Client: The site I'm interested in has a tyrosine on one of its helices, with acidic residues close by. The target is a PIN domain-containing protein from the Microgenomates group, possibly just one domain of it, and the binder is an antibody Fv.

Target sequence: MDRVVLDTDTLIDYSKGYAPWIDTAMQTGSIRPVLPTIVIAEFFASKTLDDPYEIEVADRTFALFDRQDLTEPIAKTLGGLLRHKTYPVGAGTADLIIAATALSLQAPLATRNTAHFRSIPGLAFFPKVLP

Starting design: VH: QVQLQESGPGLVKPSETLSLTCAVSGYSIRFRGSWGWIRQPPGKGLEWIGSIVNTIITSYNPSLKSRVTISVDTSKNQFSLKLSSVTAADTAVYYCAGNRGSGDTFENWGQGTLVTVSS VL: QSVLTQPPSVSAAPGQKVTISCSGSSSNIGKYEVSWYQQLPGTAPKRLIYDNNKRPSGIPDRFSGSKSGTSATLGITGLQTGDEADYYCGTYGKGKVMVFGGGTKLEIK

The predicted pose of the binder on its target:
Amino acid sequence: MDRVVLDTDTLIDYSKGYAPWIDTAMQTGSIRPVLPTIVIAEFFASKTLDDPYEIEVADRTFALFDRQDLTEPIAKTLGGLLRHKTYPVGAGTADLIIAATALSLQAPLATRNTAHFRSIPGLAFFPKVLP
Amino acid sequence: QVQLQESGPGLVKPSETLSLTCAVSGYSIRFRGSWGWIRQPPGKGLEWIGSIVNTIITSYNPSLKSRVTISVDTSKNQFSLKLSSVTAADTAVYYCAGNRGSGDTFENWGQGTLVTVSS
Amino acid sequence: QSVLTQPPSVSAAPGQKVTISCSGSSSNIGKYEVSWYQQLPGTAPKRLIYDNNKRPSGIPDRFSGSKSGTSATLGITGLQTGDEADYYCGTYGKGKVMVFGGGTKLEIK
Repeated sequence: MDRVVLDTDTLIDYSKGYAPWIDTAMQTGSIRPVLPTIVIAEFFASKTLDDPYEIEVADRTFALFDRQDLTEPIAKTLGGLLRHKTYPVGAGTADLIIAATALSLQAPLATRNTAHFRSIPGLAFFPKVLP
Repeated sequence: QVQLQESGPGLVKPSETLSLTCAVSGYSIRFRGSWGWIRQPPGKGLEWIGSIVNTIITSYNPSLKSRVTISVDTSKNQFSLKLSSVTAADTAVYYCAGNRGSGDTFENWGQGTLVTVSS
Repeated sequence: QSVLTQPPSVSAAPGQKVTISCSGSSSNIGKYEVSWYQQLPGTAPKRLIYDNNKRPSGIPDRFSGSKSGTSATLGITGLQTGDEADYYCGTYGKGKVMVFGGGTKLEIK
């Protein structure tokens, strides 16, 4: 069972029903989705999360995934990305944390926005994307 | 393709419980989703009755909530409505509808079933 | 009175365009995504628009949606006689309570 790291847009799509492949893959055991906790922070930026009912729905959604905190090994990987500046101009801090998570776990990233990530060495995408 | 079909009695006596079932095909309701009931009295607009989200989290129309129960049977891939203590005002076409996420929309609708409350 | 306010009816000739408004509040349209539903006579509602402005597969691009502040708008261009129907907006509010507008009857002359 291969791990796949989710970005924020992928989680949002999943929560709205637009990424049914995630349910299929979990049901069949073909992949193990991993949710970086910085993605939770971006998800919780929505105005709807002032509502306790929406918080409960969101928490149940997160519970479907293995959550991955920004650990010291991942932080060191992130530090390397920042030091070498091997990322596109305008990439946000959250994007870099997500990429560092995927690199540190040796797992591909599921994203619909590969432009944010394409210059990062060693980062694989799910499904595999060939330039 | 997700398909929904209502079933249940078309005639219910006043003070009794209206009971309907929605069969879902093309998607396992055990997975994440929002499944709901909407009614439409003859010649009137749509009224949301309630929904069940991710099989356990219920939300009900405040005007009906004391009389409404929505439940899921994942083994049969069905969800159900019970509306207690009905009156003539509960006469309507009842629709089941669903969304494969917890979003703000009803993606798929059943064809509807008329329930008449009469002696 | 519906929490979401729509005009009771609109009318136009074939080939023309109409807009249908849906007015809500900061607690519903201001926070949640808006959907639009078409109900042809004697049929179940069918989703036309979701996420404010997105069309499901099979819905022609002459149907459009937009949202600004606490209001949403359905636009229909190139009107056809088959568009004669009732149109409902829908969204959520606090407590994940779903609300529909009162509906707008579109008449084609």

Consultant: That tyrosine is the target's Y53. All the structures and outcomes here are computed, and none is measured. Binder residues carry HC or LC for the heavy or light chain, numbered sequentially along each, and unprefixed residues are the target's. Each variant is compared with the reference, the best design so far.

Client: Should I prioritize HC S59E when choosing which binders to make?

Consultant: No, predicted binding falls. The serine in CDR-H2 rests against Y53, and with glutamate the complex has no reliable pose. A larger, negative side chain may fit poorly so near E54 and E56. The starting design remains the reference.

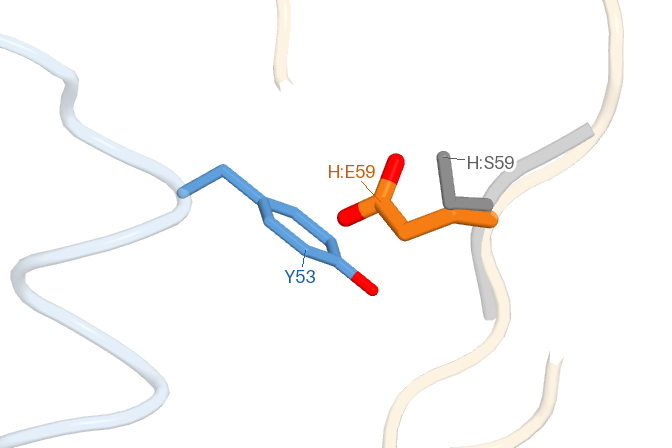
HC S59E beside target Y53, overlaid on the reference pose, with the old side chain gray, the new one orange and target residues blue. Dashes in these pictures mark polar contacts in a single prediction; only those that persist from model to model count as bonds in the text.

Client: Would LC K96R help or hurt the interaction?

Consultant: It is predicted to help, and becomes the reference. The lysine in CDR-L3 lies against Y53 and E54 and forms a salt bridge with E54. Arginine keeps the bridge and the Y53 contact. Its flat guanidinium group may be better at pairing with a carboxylate beside an aromatic ring.

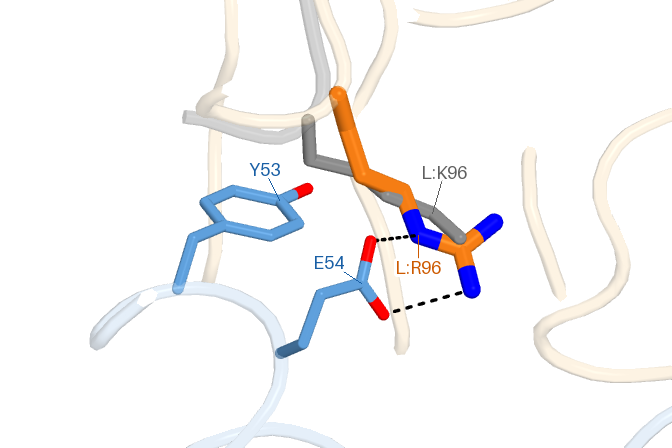
LC K96R with target Y53 and E54.

Client: Does HC I57L impair binding?

Consultant: No, it improves predicted binding, so we carry it forward. The isoleucine in CDR-H2 covers Y53, E56, V57 and R60. Leucine covers the same patch except R60, with a backbone hydrogen bond to Y53, while HC V53 loses touch with V57. The contacts don't explain the gain, though leucine's branching may suit this helix face better.

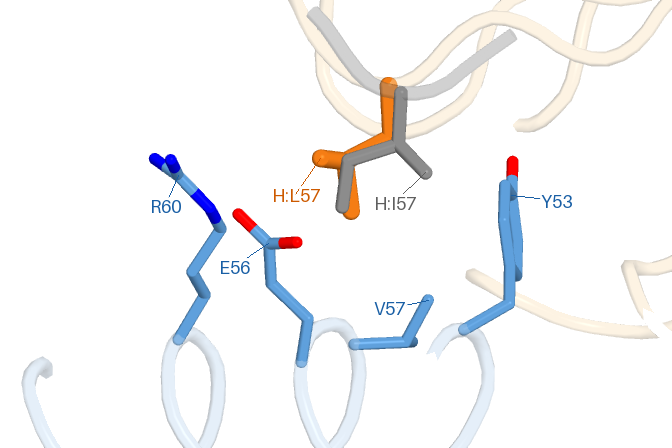
HC I57L with target Y53, E56, V57 and R60.

Client: What does HC R100K do to binding?

Consultant: Nothing notable; predicted binding holds steady and the reference stays. The arginine in CDR-H3 only grazes G17, and lysine finds no lasting partner. LC D51 also loses its hydrogen bond to Y18. Exchanging one positive side chain for another probably matters little with so slight a contact.

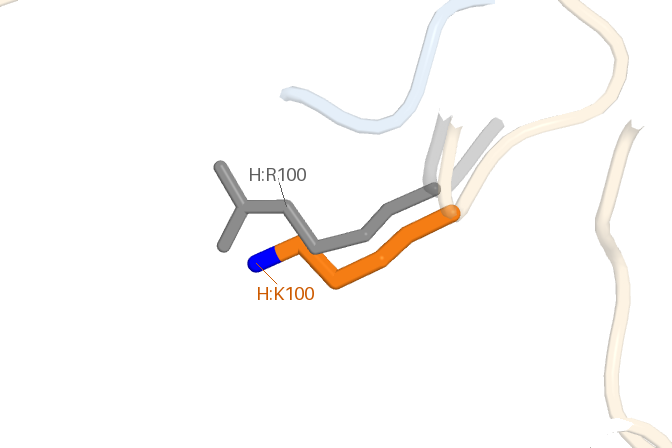
HC R100K, with no target residue near enough to draw.

Client: Do HC R32N, HC R100K and HC G103D together make the binder stickier?

Consultant: Yes, stickier by prediction, and all three enter the reference. In CDR-H1, asparagine keeps the arginine's contact with Y14 and its hydrogen bond to that residue's backbone. It gives up the Y14 side-chain bond and the L64 contact, and a backbone hydrogen bond replaces the salt bridge to D23. HC K100 skims G17, as the arginine did.

In CDR-H3, the glycine hardly reaches S15 and K16. Aspartate settles against both and bonds to S15, including backbone to backbone, though it sits near the like-charged E54. LC Y32 also gains a hydrogen bond to E54. The lysine is neutral on its own, which points to the other substitutions, but neither is isolated.

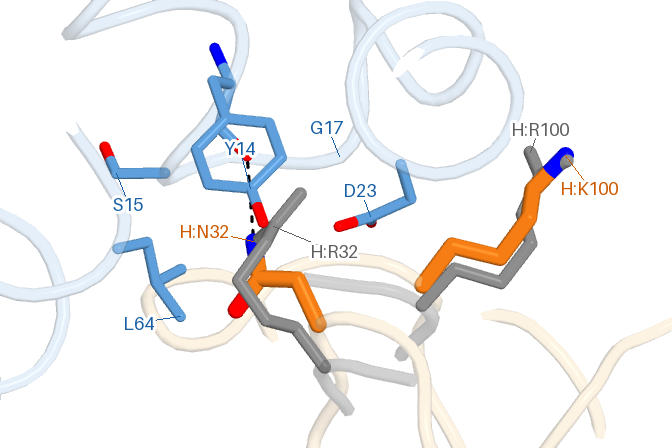
HC R32N and HC R100K with target Y14, S15, G17, D23 and L64.

Client: What happens to binding if we go with HC F31I, HC S59I and LC Y50N?

Consultant: Predicted binding gets much weaker, so none is kept. The CDR-H1 phenylalanine spans D23, T24 and Q27, and isoleucine misses T24. HC I59 leaves Y53 and just brushes V57. In the light-chain framework, asparagine offers Y18 a hydrogen bond in place of the tyrosine's ring contact.

HC L57 also lets go of Y53, and HC D103 loses its backbone bond to S15. Uncovering the target's Y53 and Y18 is a plausible cost, but the blame can't be divided.

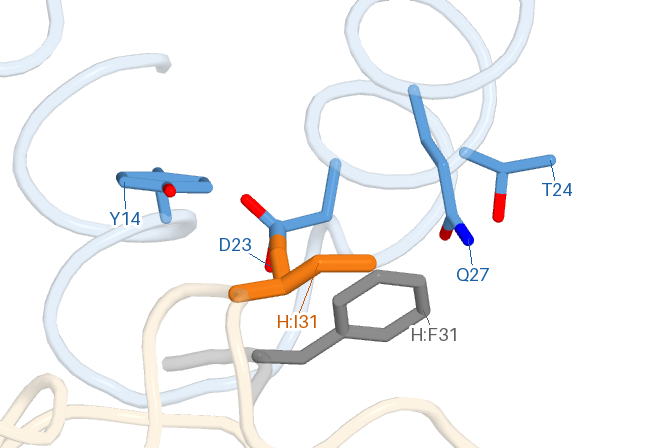
HC F31I with target Y14, D23, T24 and Q27.

Client: Should I prioritize HC N99G?

Consultant: Yes, predicted binding rises, and this is the new reference. The asparagine in CDR-H3 only just reaches K16, and glycine makes no stable contact. The shifts are elsewhere: HC K100 meets P20 and LC D51 closes in on K16, while some hydrogen bonds to S15 and K47 disappear. Glycine may let the loop settle more comfortably, though the contacts leave the cause open.

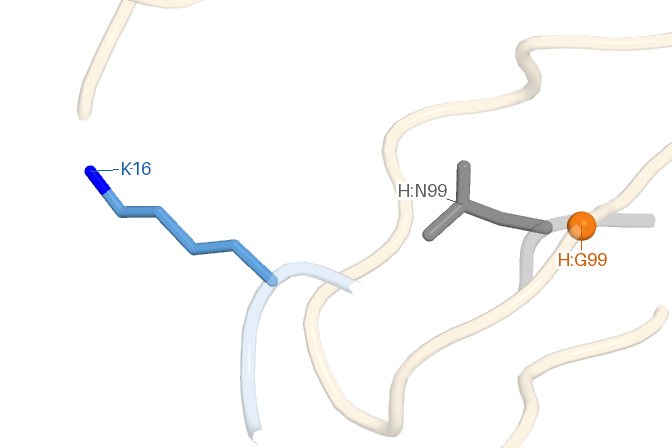
HC N99G with target K16.

Client: Would HC L57K, LC E33D and LC G95Y together help or hurt?

Consultant: They are expected to hurt, and the reference stands. Lysine gains a salt bridge to E56 but loses the leucine's hold on V57 and R60 and its backbone bond to Y53. The shorter acid in CDR-L1 still pairs with K16, and the CDR-L3 tyrosine keeps the glycine's backbone bond to the target's D51. An exposed salt bridge may be poor compensation for nonpolar contact, though the lysine isn't tested alone.

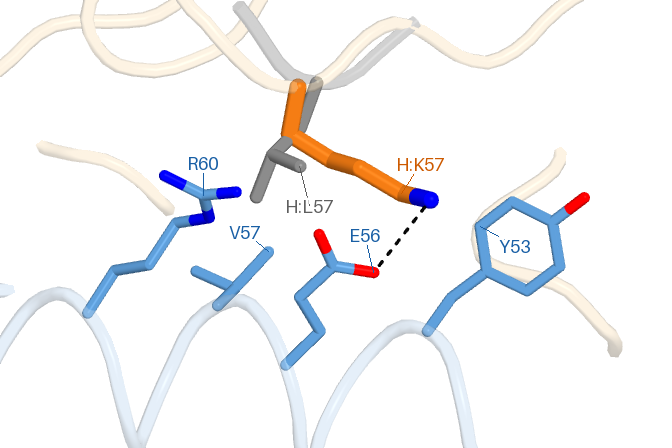
HC L57K with target Y53, E56, V57 and R60.

Client: Does HC D103L impair binding?

Consultant: No, predicted binding is left intact, and we keep the aspartate. Leucine preserves the backbone bond to S15 and the contacts with S15 and K16. It removes the negative charge near E54 to no evident benefit. This position seems to work mainly through its backbone.

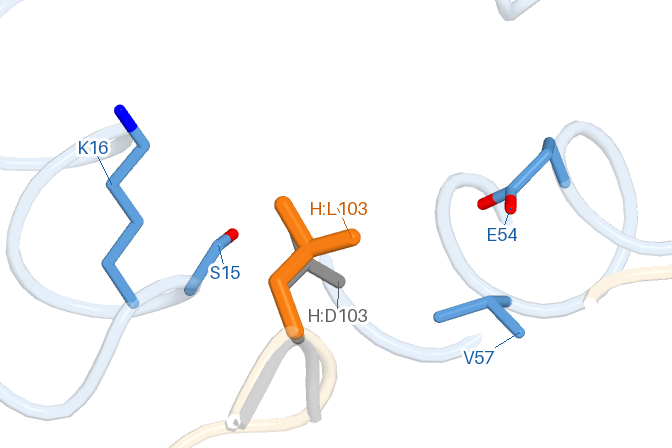
HC D103L with target S15, K16, E54 and V57.

Client: What does LC Y32S do to binding?

Consultant: It greatly weakens predicted binding, so the tyrosine stays. That CDR-L1 ring lies across T48 and E54 and hydrogen-bonds to E54. Serine holds on to neither, and the neighbouring LC K31 loses K47. A hydroxyl alone is apparently not enough without the ring to fill the space and carry it to the target.

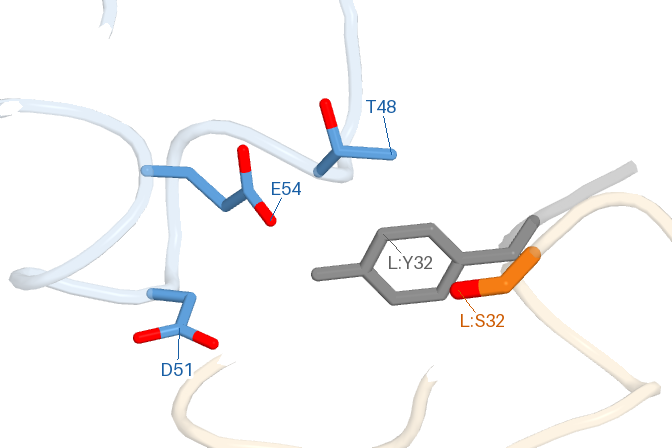
LC Y32S with target T48, D51 and E54.

Client: Does HC N32K make the binder stickier?

Consultant: No, it is modelled as less sticky, and we leave it out. Lysine keeps the Y14 contacts but swaps the backbone bond to D23 for a salt bridge, like the original arginine's. Hydrogen bonds to S15 return, while HC K100 leaves P20. My inference is that this spot suits a compact, neutral polar residue better than a long, positive one.

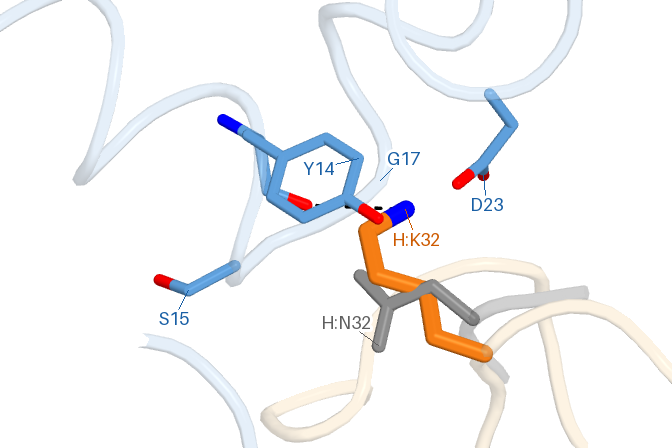
HC N32K with target Y14, S15, G17 and D23.

Client: What happens if we go with HC D103E?

Consultant: Predicted binding is roughly unchanged, so the reference is too. Glutamate keeps the backbone bond to S15 and still leans on S15 and K16, without the close approach to E54. Aspartate, leucine and glutamate all do about equally well, which suggests that charge matters little here.

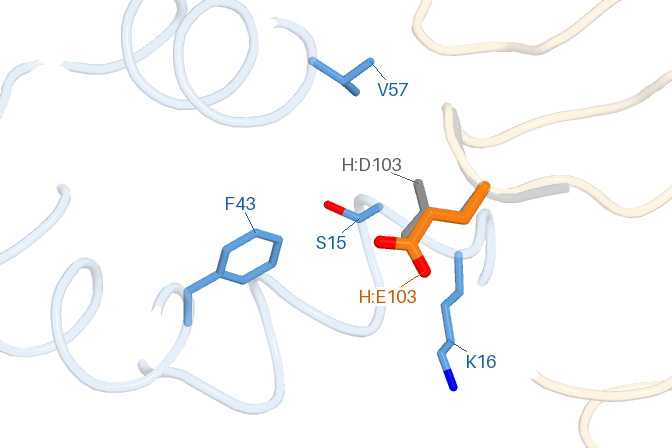
HC D103E with target S15, K16, F43 and V57.

Client: Should I prioritize the variant with HC R30Y, HC K100L and LC E33Y?

Consultant: No, predicted binding falls sharply, and all three are dropped. HC R30 in CDR-H1 only skirts Q27, and tyrosine makes no lasting contact. Leucine meets P20 as the lysine does. LC Y33 gives up the salt bridge to K16 and scarcely reaches it, and HC N32 loses its backbone bond to D23. The broken charge pair is the likeliest cause, but it isn't isolated.

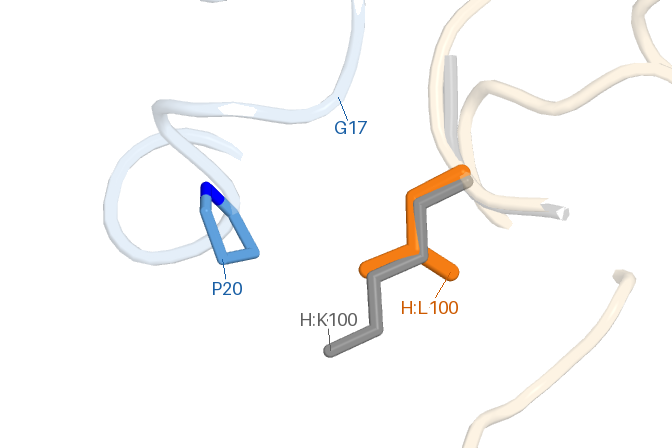
HC K100L with target G17 and P20.

Client: Would HC L57A help or hurt?

Consultant: It is predicted to hurt badly, so leucine stays. Alanine retains the backbone bond and contact with Y53 but can't reach E56, V57 or R60, all of which leucine touches in the current reference. Taken with the isoleucine and lysine variants, this suggests the patch needs a sizeable nonpolar side chain.

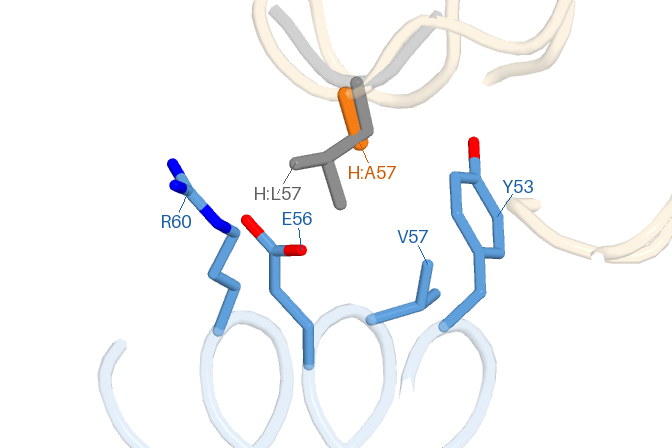
HC L57A with target Y53, E56, V57 and R60.

Client: Does HC S102L impair binding?

Consultant: Yes, predicted binding is severely impaired, and we keep the serine. It sits in CDR-H3, bonded backbone to backbone with S15. Leucine keeps that bond and adds contacts with S15, V57 and T61. However, HC D103 loses its own backbone bond to S15, HC K100 leaves P20 and HC I56 leaves R60. The added bulk probably pushes its neighbours out of place.

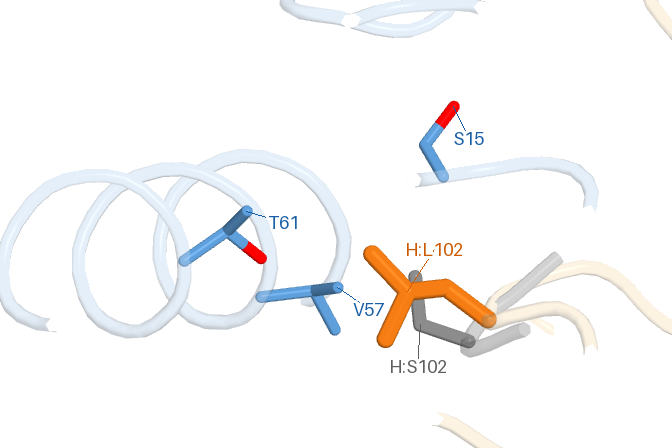
HC S102L with target S15, V57 and T61.

Client: What does LC R96Q do to binding?

Consultant: It weakens predicted binding greatly, so arginine stays. The arginine lies against Y53 and pairs with E54, whereas the glutamine variant has no dependable pose to inspect. Lysine and arginine both form that salt bridge, so the positive charge is probably what is missing.

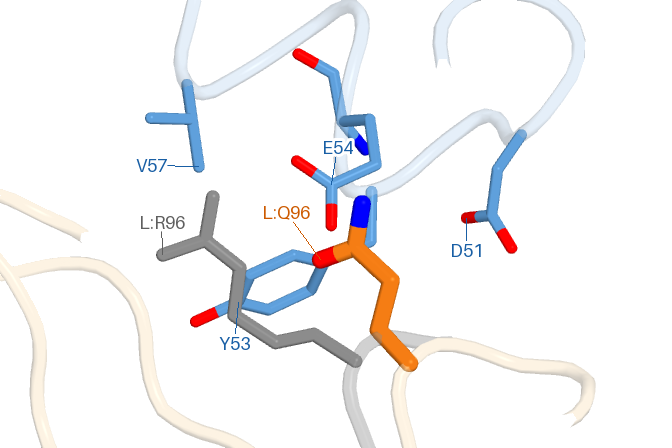
LC R96Q overlaid on the reference pose, with target D51, Y53, E54 and V57.

Client: Which design comes out best overall?

Consultant: The one with HC R32N, HC I57L, HC N99G, HC R100K, HC G103D and LC K96R. It is predicted to bind far better than the start, with a confidently modelled interface.

Final design: VH: QVQLQESGPGLVKPSETLSLTCAVSGYSIRFNGSWGWIRQPPGKGLEWIGSIVNTILTSYNPSLKSRVTISVDTSKNQFSLKLSSVTAADTAVYYCAGGKGSDDTFENWGQGTLVTVSS VL: QSVLTQPPSVSAAPGQKVTISCSGSSSNIGKYEVSWYQQLPGTAPKRLIYDNNKRPSGIPDRFSGSKSGTSATLGITGLQTGDEADYYCGTYGKGRVMVFGGGTKLEIK

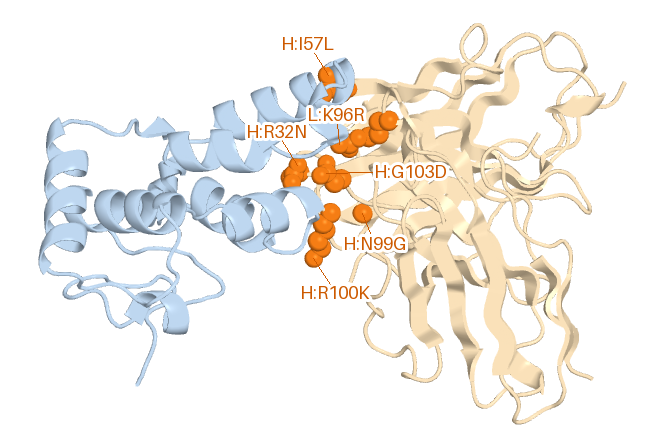
The final complex, with the target pale blue, the binder pale orange and side chains that differ from the start as orange spheres.

Client: So what does this target want from a binder?

Consultant: Around Y53 and E54, the predictions favor leucine at HC 57 to cover the helix face, arginine at LC 96 to pair with E54, and tyrosine at LC 32 to span T48 and E54. Around Y14 to K16, they favor asparagine at HC 32, glycine at HC 99 and a small serine at HC 102. HC 103 also bonds to S15 through its backbone and accepts several side chains.

On less direct evidence, they favor an acid at LC 33, which joins LC D51 in pairing with K16, and aromatic rings at HC 31 and LC 50.

They argue against shrinking HC 57 or LC 32, neutralizing LC 96, adding bulk at HC 102, and placing glutamate at HC 59 or lysine at HC 32. An extra salt bridge or contact is no sure gain when it costs existing packing or backbone hydrogen bonds.